Client: What stands out at this site on the bacterial DUF4123 domain-containing protein?

Consultant: A proline in a target helix, its ring offering a nonpolar patch beside two glutamates. A structure prediction model supplies every structure and outcome here, with nothing measured in a lab.

Client: The target sequence is: MGWVARLSGAGSKEEGDGIRLDGAGAYWEVEGPRSFTVLLVALRGWLPDGAVMCFEDGSPDAELRAFMAGYSLPKQSHVPIGTIWPKPLVFHVPASEAALVELARIMERHAEPELAIHFHVYRQETWLLQWYDAFSAPLLLSGSIPREKVEVLACRMGGRIREAIEPAD

The starting 72-residue minibinder is: QSWREAALDLIRRLIRFLPRISDDQEALARLRAKAAELGEMVADPDTSEEAFEAFFEEVFEETKEAMREAKR

Co-folded model of the target and the binder:
Amino acid sequence: MGWVARLSGAGSKEEGDGIRLDGAGAYWEVEGPRSFTVLLVALRGWLPDGAVMCFEDGSPDAELRAFMAGYSLPKQSHVPIGTIWPKPLVFHVPASEAALVELARIMERHAEPELAIHFHVYRQETWLLQWYDAFSAPLLLSGSIPREKVEVLACRMGGRIREAIEPAD
Amino acid sequence: QSWREAALDLIRRLIRFLPRISDDQEALARLRAKAAELGEMVADPDTSEEAFEAFFEEVFEETKEAMREAKR
Repeated sequence: MGWVARLSGAGSKEEGDGIRLDGAGAYWEVEGPRSFTVLLVALRGWLPDGAVMCFEDGSPDAELRAFMAGYSLPKQSHVPIGTIWPKPLVFHVPASEAALVELARIMERHAEPELAIHFHVYRQETWLLQWYDAFSAPLLLSGSIPREKVEVLACRMGGRIREAIEPAD
Repeated sequence: QSWREAALDLIRRLIRFLPRISDDQEALARLRAKAAELGEMVADPDTSEEAFEAFFEEVFEETKEAMREAKR
């Protein structure tokens, strides 16, 4: 079962979300890192200018909330998940060097689900990285990223490319 | 929407983090057992939503603490 299709969800809108991997475009599947600290360090100097990180469904403490207050775009509301769990939080954080460095430092002493259950990186209207169900699923990278650049990131994370999925056309 | 369906999703999410505690096999075994107890609570028609929520929050906090400890 391709969880990539699950990321987009049936009936997702065409905006930003609709042009990512749910359109069956090419992508790379790589081994995910053990921690957000490893990932955030690996992304330094790797992401293009204008990249934005999206952290979904975290349970941040006061320190992480303070980070988000200083570095993120305005939050959007989320539908509650029944009466058990508060609405999932979503934070959009421009992937500046300062944000990557500071968040990597914070995550050295935090549990990963405090930051996010789902992690994405996008730029303009293009998804670059999707890690739906972080730490349980493979990390996916846009097929628009050259193999050599993907290999650099994989190496920095201590892993390798598992698979390259070519577009049907 | 049944709280039991949402509860199953929460248990699955918690279970996905358990492999990240691999350096502490005793904590991993304990948390796996508690995840199984959560599943039994969902299956038990006498379990209240409030009882499930209280125990889930306890187990989730314990899981997060074990993950923080694994980083030391």

How do they meet?

Consultant: The binder's first and third helices form the interface, with Phe17, Phe60, Lys64 and Met67 gathered around that proline, target Pro113.

Client: Each round makes replacements in the binder, on the best design so far. How would you classify Gln1 to Lys, Asp23 to Glu, Glu49 to Leu and Arg68 to Pro?

Consultant: Strongly detrimental to predicted affinity, so we keep the start. No reliable pose emerges. Only Arg68 had steady contacts, lying against target His110 and Ala111 and forming a salt bridge with Glu114. Proline removes that charge and may disrupt the helix, making it the likeliest cause.

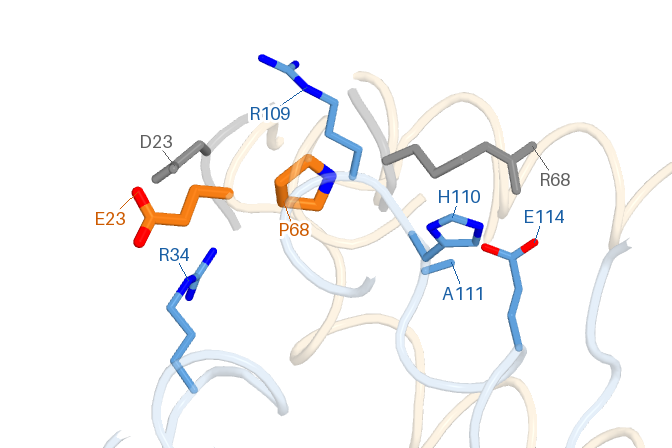
Arg68 to Pro and Asp23 to Glu are overlaid on the earlier pose near target Arg34, His110 and Glu114, with old side chains gray, new ones orange and the target blue. Here and below, any dashes link polar atoms that lie close in one sampled model; a bond that most other predictions lack is treated as absent in the text.

Client: Do Glu49 to Asp and Glu57 to Asp strengthen binding?

Consultant: Yes, greatly, in the prediction, and both carry forward. Neither position touches the target steadily before or after, so the cause is unclear. The pose shifts: binder Leu14 gains target Pro113 and Ala134, and binder Arg13 trades Ile117 for Asp133, while binder Phe17 leaves Pro113.

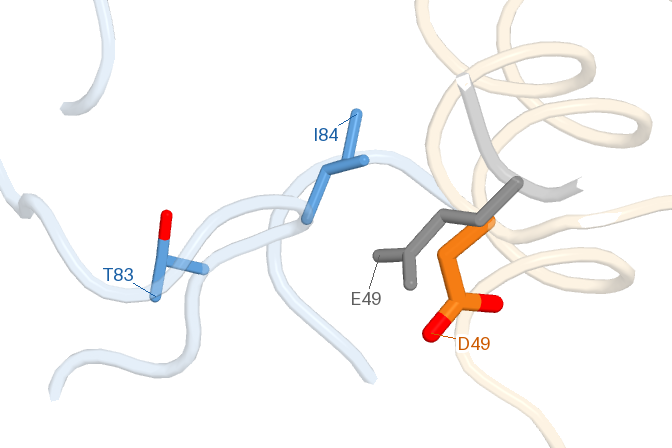
Glu49 to Asp is shown with target Thr83 and Ile84.

Client: How does a variant with Arg13 to Thr, Phe17 to Ile, Phe56 to Val and Arg68 to Met compare with the best design so far?

Consultant: Its predicted affinity falls far short, so it is dropped. The arginines lose their salt bridges to target Asp133 and Glu114, and position 17 leaves target Phe135. In a shifted pose, Thr13 and Ile17 only graze target Ile117, Met68 rests on target Arg109 and His110, and position 56 stays clear. The lost charge pairs and aromatic packing probably both matter.

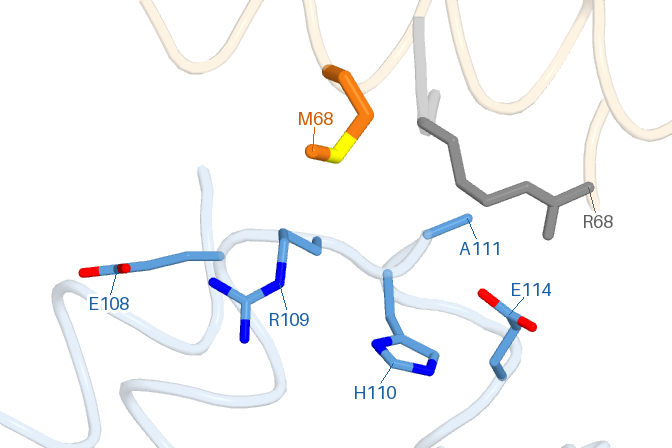
Arg68 to Met is shown with target Arg109, His110 and Glu114.

Client: How's binding affected by Gln1 to Arg and Ala7 to Ser?

Consultant: It isn't, really, as modelled, and neither is kept. Position 1 stays off the target, and Ser7 picks up a contact with target Trp85 to no evident benefit.

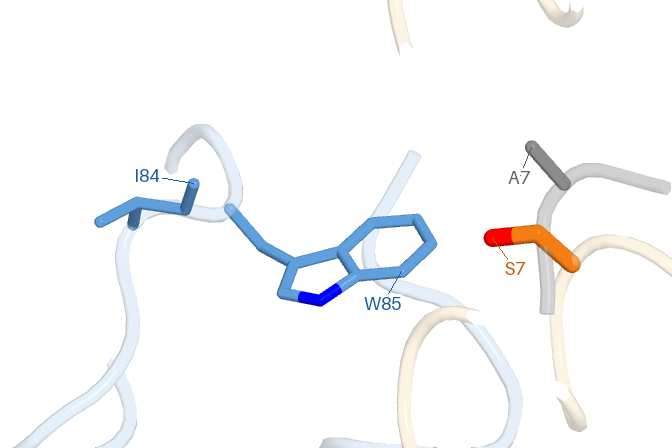
Ala7 to Ser is shown with target Ile84 and Trp85.

Client: So if I introduce Phe17 to Val, Arg20 to Tyr, Phe56 to Asp and Arg68 to Asn, does binding go down?

Consultant: Yes, predicted binding drops sharply, and we discard them. The model cannot place this binder with confidence. Phe17's packing on target Phe135, Arg20's hydrogen bonds with target Gly32 and Arg34, and Arg68's salt bridge are all at stake. Asp56 might also unsettle the binder's fold.

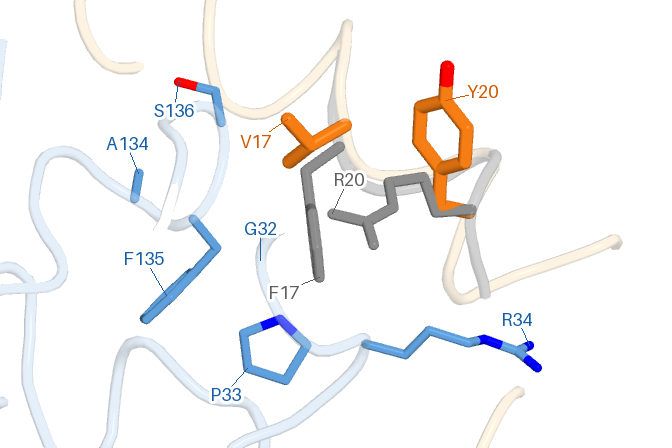
Arg20 to Tyr and Phe17 to Val are overlaid on the earlier pose near target Gly32, Arg34 and Phe135.

Client: Are Ala6 to Tyr, Ala7 to Ser, Leu10 to Phe and Leu14 to Phe predicted to strengthen or weaken binding?

Consultant: Predicted to weaken it, so none stays. Phe10 keeps target Ile117 and adds Trp3, but Phe14 gives up target Ala134 and Phe135, retaining Pro113 and reaching Ile117. Tyr6 and Ser7 make little or no contact. The rings may be too bulky where the leucines fit.

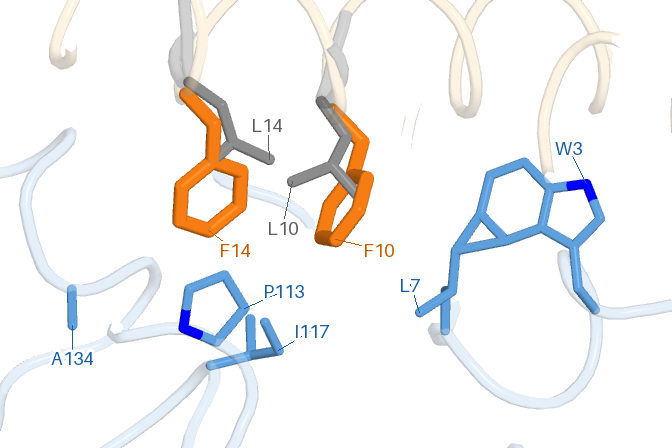
Leu10 to Phe and Leu14 to Phe appear in the new pose, with the old binder overlaid, near target Trp3, Pro113 and Ile117.

Client: Would you call Ala7 to Ser with Val59 to Ile enhancing, neutral or detrimental?

Consultant: Neutral for computed affinity, and we leave them out. Ser7 just brushes target Trp85, and position 59 makes no lasting contact with either side chain.

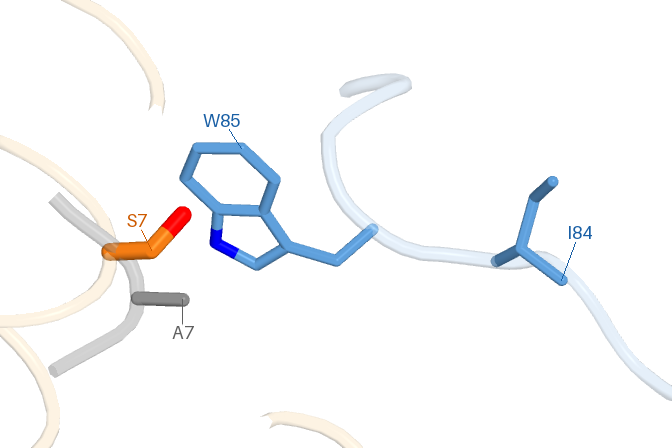
Ala7 to Ser appears beside target Ile84 and Trp85.

Client: Do Ala7 to Arg, Lys64 to Arg, Arg68 to Val and Arg72 to Glu strengthen binding?

Consultant: No, predicted binding gets much weaker, and they are set aside. The binder sits differently. Lys64 had hydrogen-bonded to target Ser59 and lain across Ala111 and Pro113; Arg64 instead pairs with target Asp61 and Glu114. Val68 loses the salt bridge and meets target Arg109, while Arg7 has no steady partner. Glu72 removes a like-charge encounter with that Arg109, but any relief appears outweighed.

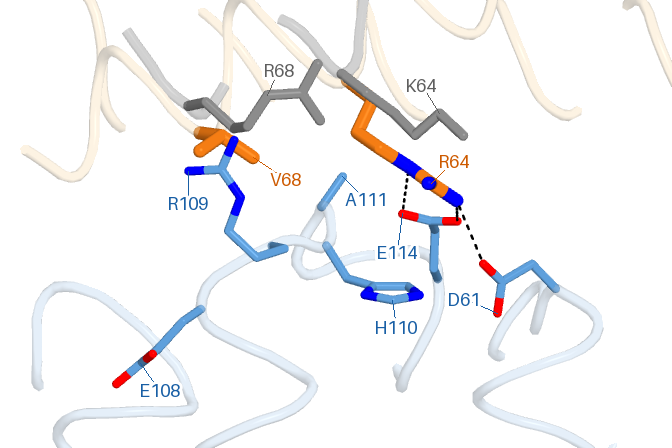
Lys64 to Arg and Arg68 to Val appear in the new pose, with the old binder overlaid, near target Asp61, Arg109 and Glu114.

Client: Where do Gln1 to Arg, Ala7 to Ser, Pro19 to Ala and Gln25 to Gly stand against the best design so far?

Consultant: They outperform it in predicted affinity, and all four carry forward. None contacts the target steadily, though binder Arg13 gains a hydrogen bond to target Ser136 and binder Phe17 reaches target Glu112. The first two replacements were neutral together earlier, which points toward the other pair. Removing a proline may steady the first helix, but that is unproven.

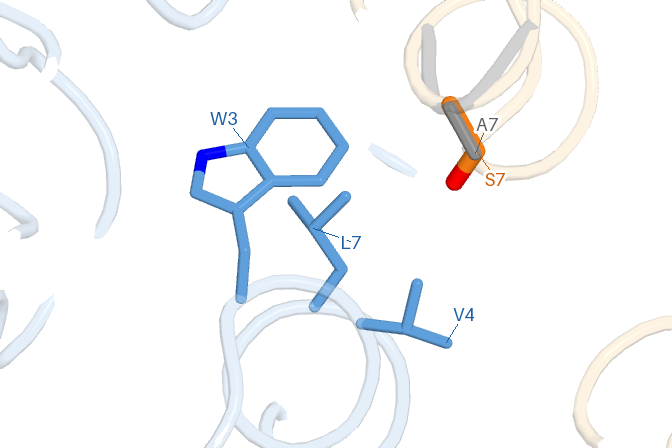
Ala7 to Ser appears in the new pose, with the old binder overlaid, near target Trp3, Val4 and Leu7.

Client: What do Arg20 to Asp and Lys64 to Gln do to binding?

Consultant: The predicted effect is strongly negative, so both are dropped. No dependable pose remains. Aspartate is probably too short for Arg20's hydrogen bond to the target Gly32 backbone, and glutamine lacks Lys64's charge and reach toward target Ser59. Either could be responsible.

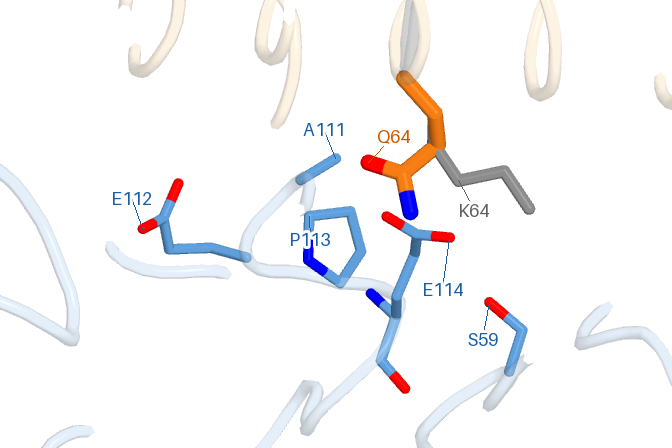
Lys64 to Gln is overlaid on the earlier pose near target Ser59, Ala111 and Pro113.

Client: If I introduce Leu14 to Lys and Ile21 to Val, does binding go down?

Consultant: Yes, steeply, by the prediction, and neither is retained. The placement becomes uncertain. Leu14 nestled among target Pro113, Ala134 and Phe135, where burying a charge is likely costly. Valine may also shorten Ile21's contact with target Arg34.

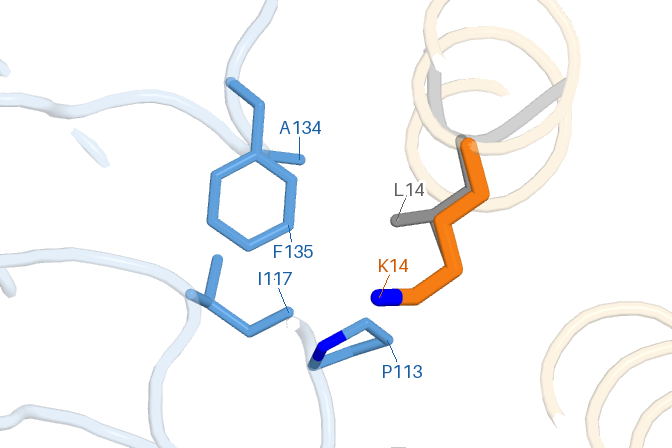
Leu14 to Lys is overlaid on the earlier pose near target Pro113, Ala134 and Phe135.

Client: Which way are Glu53 to Thr and Arg68 to Trp predicted to move binding?

Consultant: They are predicted to weaken it, so we go on without them. Position 53 stays off the target. Trp68 lies against target Arg109 and His110 but cannot reproduce the salt bridge to Glu114, which plausibly explains the decline.

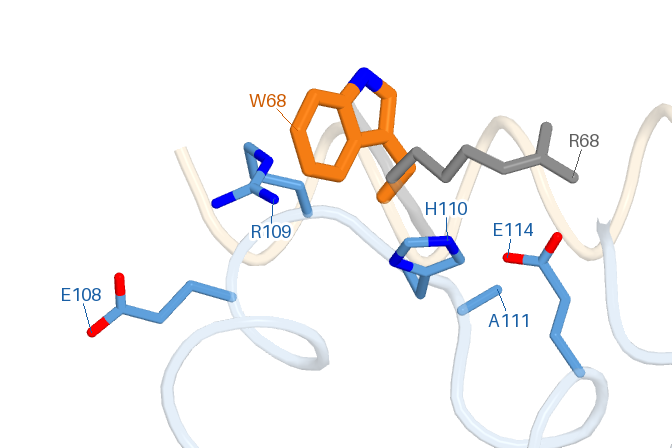
Arg68 to Trp is shown with target Arg109, His110 and Glu114.

Client: How would you classify Arg1 to Gln and Phe60 to Tyr?

Consultant: Neutral in predicted affinity, and the best design so far stands. Position 1 remains free, and Tyr60 covers target Pro113 as phenylalanine did, suggesting room for the hydroxyl.

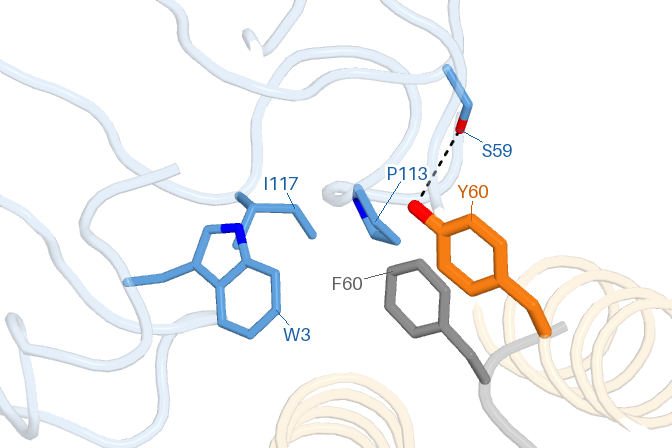
Phe60 to Tyr is shown with target Ser59, Pro113 and Ile117.

Client: Do Glu53 to Ser and Lys64 to Tyr strengthen binding?

Consultant: No, modelled binding is far weaker, and both are discarded. There is no trustworthy pose. Glu53 had no steady contact, so suspicion falls on swapping the slender, charged lysine for a rigid ring beside target Ser59, Ala111 and Pro113.

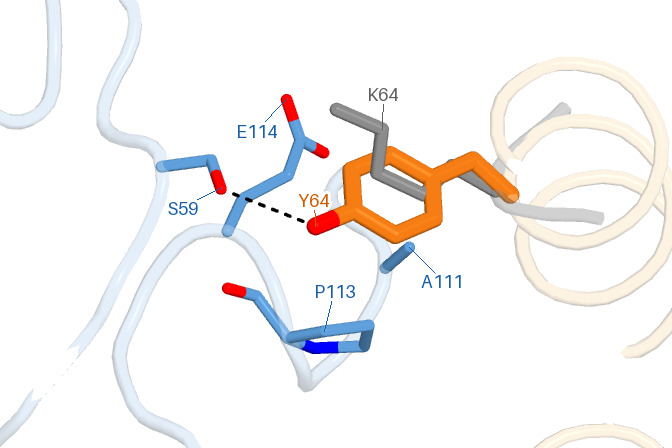
Lys64 to Tyr is shown with target Ser59, Ala111 and Pro113.

Client: How do Ser7 to Thr, Phe17 to Ile, Arg20 to Met and Glu53 to Lys compare with the best design so far?

Consultant: They fall far short in predicted affinity and are not kept. Phe17 touched target Arg34, Glu112, Trp131 and Phe135; in a shifted pose, Ile17 keeps only Phe135. Met20 leans on target Arg34 without Arg20's hydrogen bonds. Thr7 and Lys53 merely skim the start of the target chain, so positions 17 and 20 seem the likelier causes.

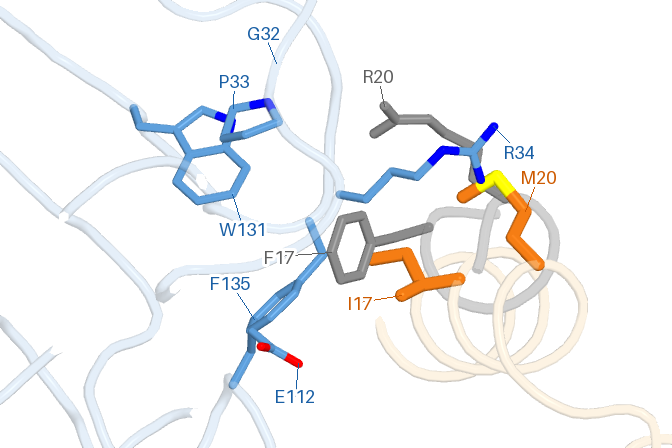
Phe17 to Ile and Arg20 to Met are shown with target Gly32, Arg34, Trp131 and Phe135.

Client: Which design is best overall?

Consultant: The one from round nine, with a confident modelled interface and predicted binding far above the start: RSWREASLDLIRRLIRFLARISDDGEALARLRAKAAELGEMVADPDTSDEAFEAFFDEVFEETKEAMREAKR

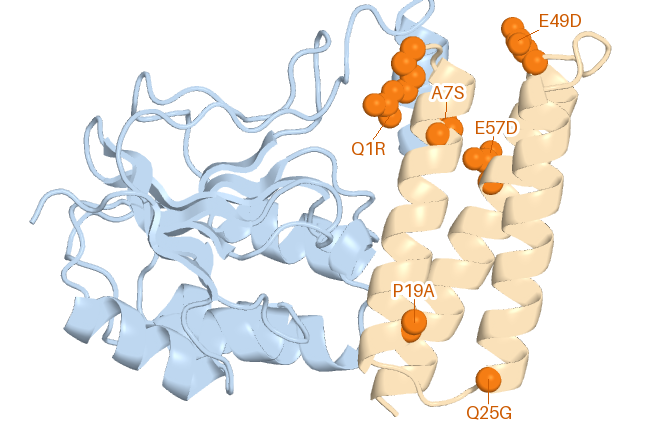
The final complex shows the target in pale blue, the binder in pale orange and side chains that differ from the start as orange spheres.

Client: What does this target want from a binder?

Consultant: The predictions favor a nonpolar center: binder Leu10 on target Ile117, Leu14 among target Pro113, Ala134 and Phe135, and Phe17 against target Trp131 and Phe135. Binder Met67 and an aromatic ring at 60, either Phe or Tyr, also cover target Pro113, while binder Ile21 rests on target Arg34.

Around that center they favor long, positive side chains. Binder Arg13, Arg68 and Lys71 pair with target Asp133, Glu114 and Glu112 respectively, while binder Arg20 and Lys64 hydrogen-bond to the target's Gly32 backbone and Ser59.

The retained replacements all lie outside steady contact, so positions that may shape the binder deserve attention too. Since replacements came in groups, the cautions are inferences: avoid charge at 14, extra bulk at 10 and 14, smaller side chains at 17, and giving up Arg13, Arg20, Lys64 or Arg68.